The target was the bacterial molybdopterin synthase sulfur carrier subunit.

Target sequence: MNIQVLYFAKLREKLGVSAETLDLPDGAAMVAMLLDVLRARGGVWTEALAAGGSFRVAVNQELAEMTMPLEDGDEVAIFPPVTGG

Starting nanobody sequence: QVQLQESGGGLVQPGGSLRLSCAASGFTVGDASMSWVRQAPGEGREWVSYISGLNGSTYYADSVKGRFTIARDNVKNTLYLLMDSLKSDDTAVYYCARVEIVYVRGIPRLGPHVWGQGTQVTVSS

All structures and binding effects described here were computed, not measured.

The S35L variant was predicted to bind about as well as the starting design, which remained the current lead. In CDR1 of the binder (numbered sequentially), S35 had only grazed target M33. Leucine rested against that methionine, and binder L110 reached it too, but the added nonpolar contact brought no clear benefit.

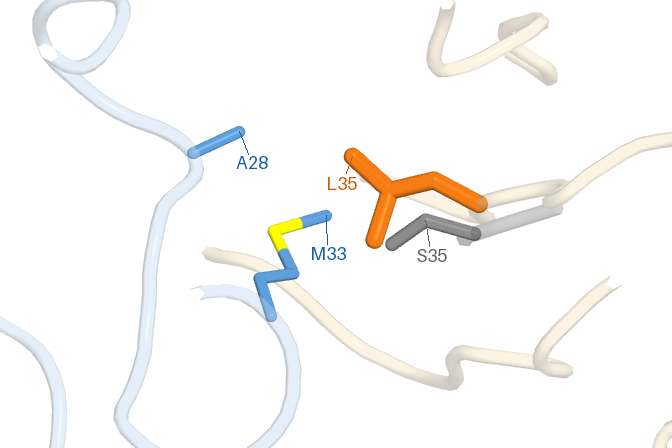
S35L beside target A28 and M33, with the old side chain in gray, the new one in orange and target residues in blue. Only one of the repeated predictions is pictured each time, with dashes for its possible hydrogen bonds; the description keeps to bonds found in a majority of the models.

The R105G variant kept roughly the same predicted affinity and was not carried forward. Neither arginine nor glycine at this CDR3 position made lasting contact with the target, which probably explained why a long, charged side chain could be spared.

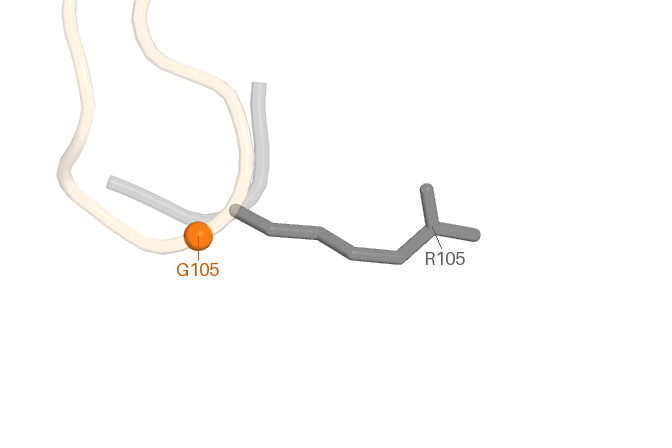
R105G, with no target residue near enough to be drawn.

Modeling suggested that, upon Y50L/S52A, the binder lost much of its affinity. In CDR2, Y50 had lain against target M30, A32 and M33, and both Y50 and S52 had hydrogen-bonded to target D36. The variant could not be placed reliably on the target. Removing the hydroxyl groups that served the aspartate was a plausible cause, although neither substitution could be blamed individually.

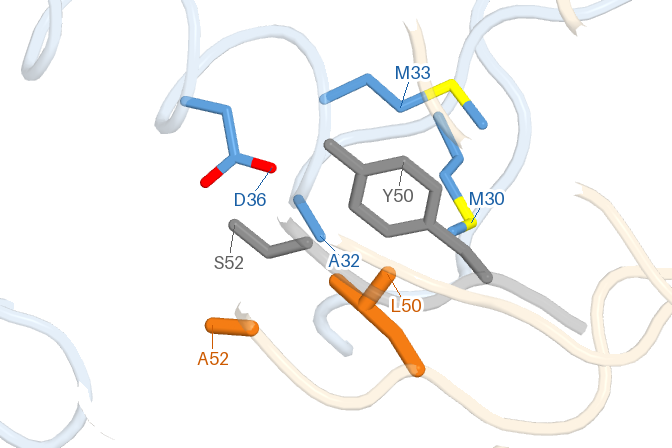
Y50L/S52A with target M30, A32, M33 and D36.

The L110V variant and the current lead were predicted to bind about equally, so leucine stayed. In CDR3, the shorter valine still touched target L24 and P25 but no longer reached V37. The binder also shifted: its I101 left target A40, its P108 moved from target A40 and R41 to L22, and its W47 formed a backbone hydrogen bond with target G27. These changes may have offset one another.

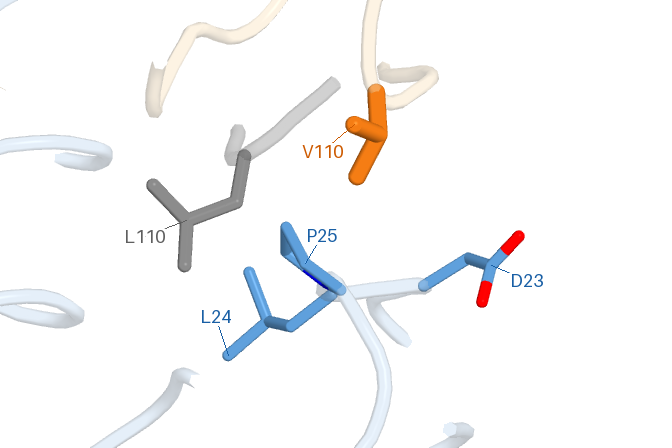
L110V with target D23, L24 and P25, the old binder superimposed on the new pose.

The Y50K variant suffered a large loss of predicted affinity. No dependable binding arrangement emerged for it. A flexible, charged lysine could in principle pair with target D36, but it was apparently a poor replacement for tyrosine, which had both bonded to that aspartate and covered target M30, A32 and M33.

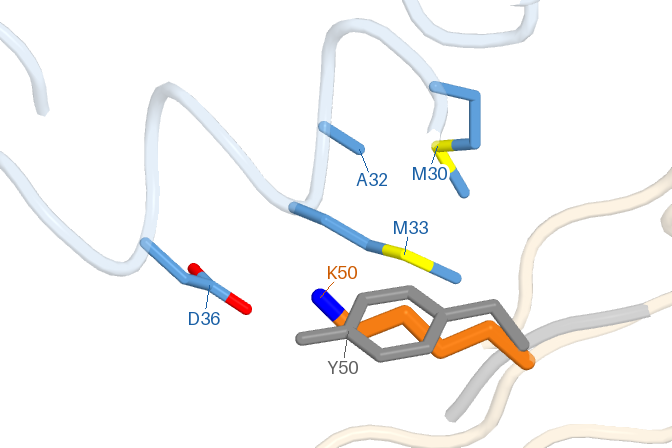
Y50K with target M30, A32, M33 and D36, the variant superimposed on the earlier pose.

Modeling suggested that S33D cost the binder affinity. This CDR1 serine had sat just within reach of target D36, and the variant's position on the target was uncertain. Repulsion between neighboring carboxylates was a reasonable inference.

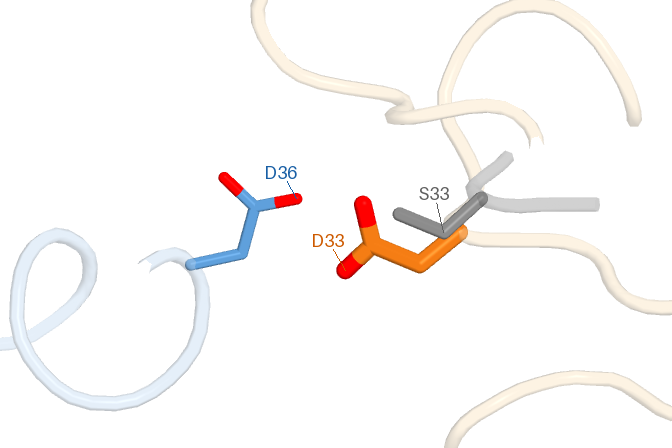
S33D with target D36.

Set against the current lead, L110Y was predicted to bind about the same and was not adopted. Tyrosine preserved the contacts with target L24, P25 and V37, and it also touched target M33 and hydrogen-bonded to its backbone. The site seemed to have room for an aromatic ring without rewarding it.

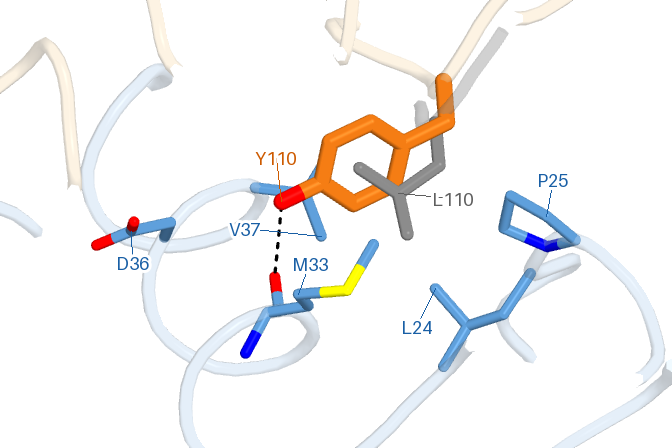
L110Y with target L24, P25, M33, D36 and V37.

The V99R variant gained predicted affinity and became the current lead. In CDR3, valine had contacted only target M33. Arginine maintained that contact and added hydrogen bonds to the backbone of target P25 and A28. It probably suited the site because its aliphatic stem could lie along methionine while its guanidinium group reached the loop's carbonyl oxygens. Elsewhere, binder W47 exchanged target T67 for A29 and M33, binder D62 gained a backbone hydrogen bond with target E65, and binder Y59 lost touch with target M30 and T67.

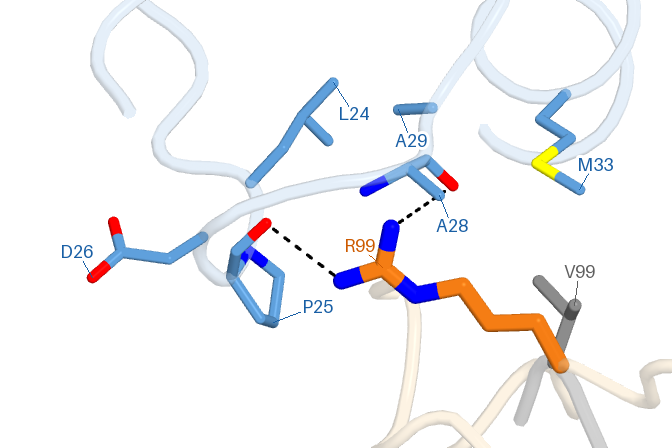
V99R with target L24, P25, D26, A28, A29 and M33.

Modeling suggested that, upon R109K/H113I, the binder gained affinity, and both CDR3 substitutions joined V99R in the current lead. R109 had brushed target D23 and V37, whereas lysine brushed only V37. H113 had by then come to rest on target A28 and hydrogen-bonded to its backbone, whereas isoleucine scarcely reached it. Binder Y103 also lost its hydrogen bond to the backbone of target A40. These sparser contacts did not explain the improvement, and neither substitution could be credited alone.

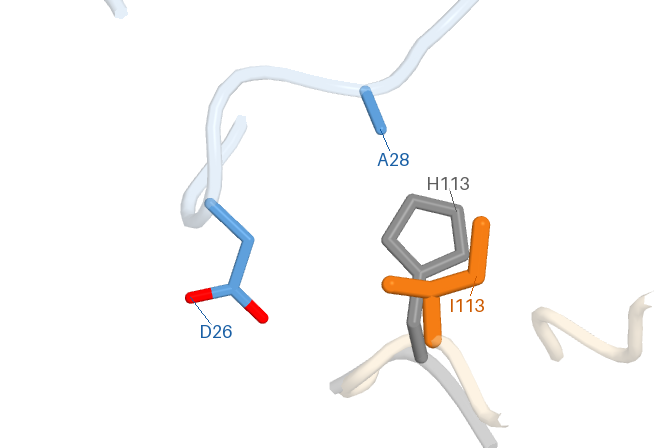
H113I with target D26 and A28.

Compared with the current lead, I101W was predicted to bind far more weakly. Tryptophan met target D36, V37 and A40, just as this CDR3 isoleucine had, and binder L54 gained contact with target A40. The bulky indole may have fitted poorly against the helix, but the contacts themselves did not account for the loss.

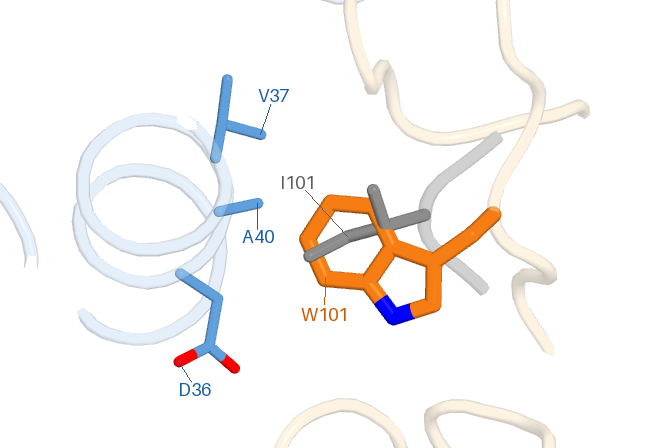
I101W with target D36, V37 and A40.

The I107Q variant roughly kept its predicted affinity, leaving the current lead unchanged. Neither side chain at this CDR3 position engaged the target steadily, consistent with its tolerance of a polar group. Binder Y103 recovered its hydrogen bond to the backbone of target A40, to no evident advantage.

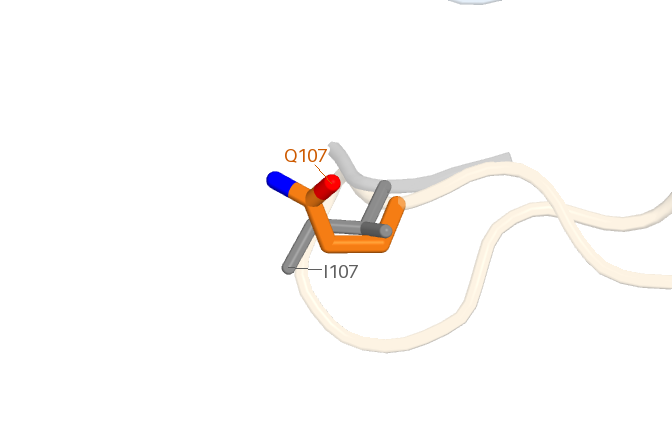
I107Q, with no target residue near enough to be drawn.

Modeling suggested that, upon L110I, affinity fell sharply. Isoleucine retained leucine's contacts with target L24, M33 and V37 and added P25. However, binder R99 lost its hydrogen bond to the backbone of target P25, and binder W47 parted from target P69. Branching close to the backbone might have disturbed the fit, but the similarly branched valine had been tolerated in the starting design, so any such penalty was specific to isoleucine or to the remodeled CDR3.

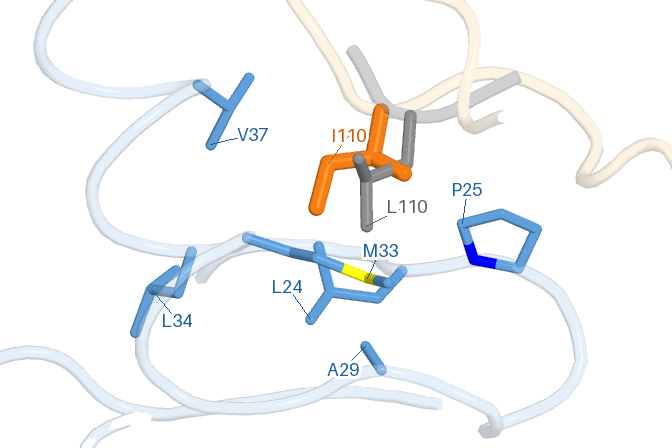
L110I with target L24, P25, A29, M33, L34 and V37.

The I101M variant was predicted to bind much like the current lead and was set aside. Methionine preserved the contacts with target D36, V37 and A40, perhaps because its flexible chain adapted where tryptophan could not. Binder L54, L110 and I113 gained contact with target A40, P25 and A28, respectively. The bond from binder R99 to target P25 disappeared here too, so its loss alone was unlikely to explain the L110I result.

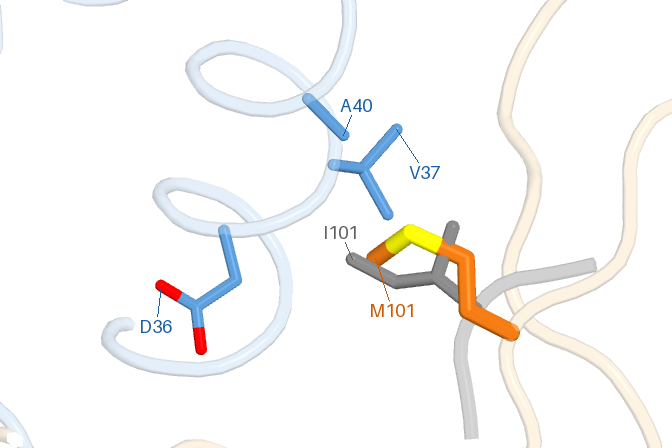
I101M with target D36, V37 and A40.

The I107Q/L110I variant lost much of its predicted affinity. Binder position 107 still had no steady partner, while I110 again added target P25 to its contacts. Binder W47 lost target P69, and the hydrogen bonds from binder D62 to target E65 and from binder R99 to target P25 were gone. Since I107Q alone had been neutral, L110I was the likely cause.

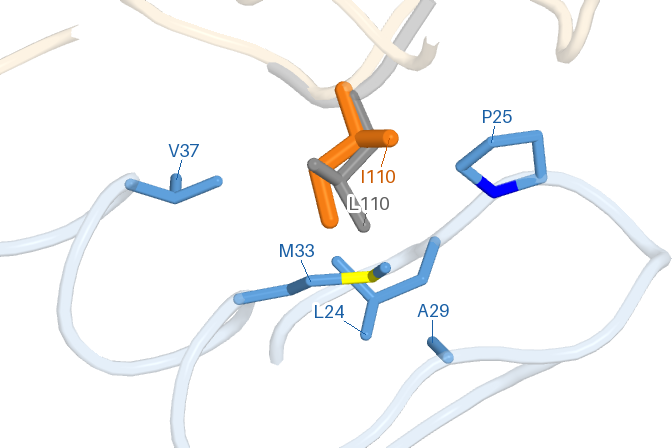
L110I in the I107Q/L110I variant, with target L24, P25, A29, M33 and V37.

Modeling suggested that A32D/L110I greatly weakened binding. Binder position 32, in CDR1, had no persistent target contact as alanine or aspartate. I110 again reached target P25, to which binder R99 no longer bonded. Binder I113 settled against target A28, while binder W47 lost target A29 and P69. The outcome resembled that of L110I alone, with no sign of rescue by A32D.

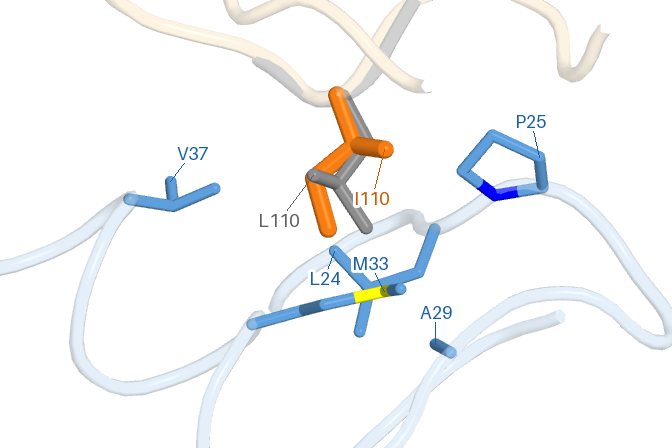
L110I in the A32D/L110I variant, with target L24, P25, A29, M33 and V37.

Relative to the current lead, L54R was predicted to bind far more weakly. In CDR2, leucine had leaned on target D36 and R39, and with arginine the binder's placement could not be determined reliably. Although arginine could in principle pair with the aspartate, its length and repulsion from target R39 may have outweighed any attraction.

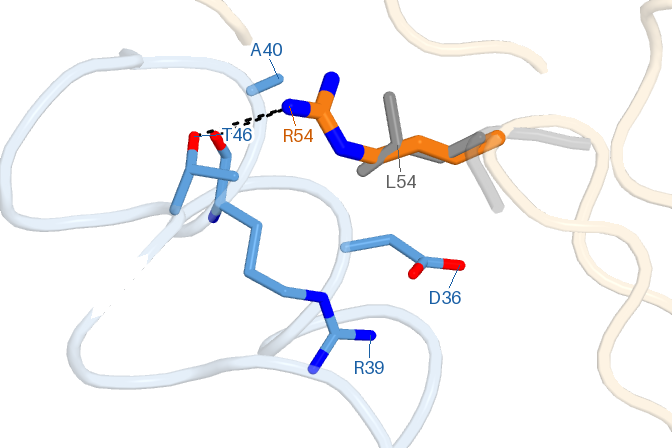
L54R with target D36, R39, A40 and T46.

The I101M/L110I variant lost a great deal of predicted affinity. Binder M101 held on to target A40 but not D36 or V37, binder I110 added target P25, and binder R99 again lost its bond to that proline. This time binder W47 kept target P69, so losing that contact was not necessary for the decline. L110I itself remained the common factor.

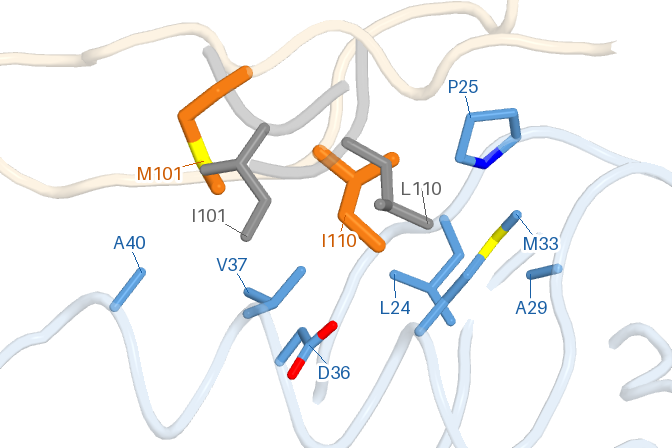
I101M/L110I with target L24, P25, A29, M33, D36, V37 and A40.

The best design overall carried V99R/R109K/H113I. It was predicted to bind far better than the starting design, and its interface was modeled with moderate confidence.

Final nanobody sequence: QVQLQESGGGLVQPGGSLRLSCAASGFTVGDASMSWVRQAPGEGREWVSYISGLNGSTYYADSVKGRFTIARDNVKNTLYLLMDSLKSDDTAVYYCARREIVYVRGIPKLGPIVWGQGTQVTVSS

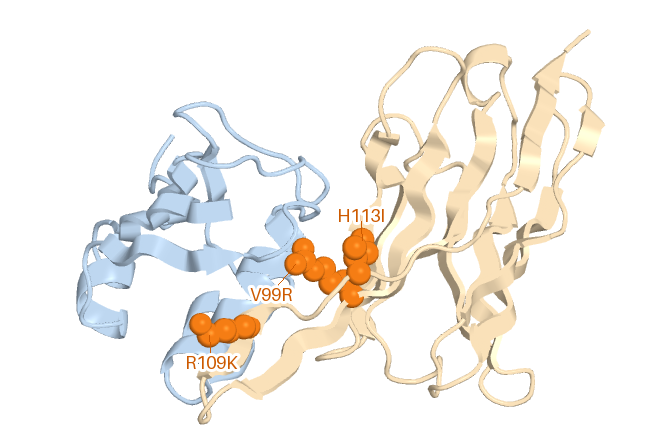
The final complex, with the target in pale blue, the binder in pale orange and the V99R/R109K/H113I side chains as orange spheres.

The predictions favored a binder that covered the nonpolar surface around target M33 and V37 while donating hydrogen bonds to target D36 and to the backbone of target P25 and A28. On the binder, this meant an aromatic ring with a hydroxyl at Y50, probably a small hydroxyl-bearing side chain at S52, and a long donor at R99. Binder position 101 suited a medium-sized nonpolar residue, isoleucine or methionine, and leucine remained the choice at 54 and 110. Binder W47, Y59, P108 and W115 supplied further nonpolar contact but were never varied, and K109 and I113 were favored as a pair for reasons that remained unclear.

The predictions argued against lysine at binder position 50, the joint loss of the hydroxyls at 50 and 52, tryptophan at 101 and, in the final CDR3, isoleucine at 110. They also disfavored charges placed beside like charges on the target, as with binder S33D near target D36 and binder L54R near target R39. Additional contacts alone did not ensure better predicted binding.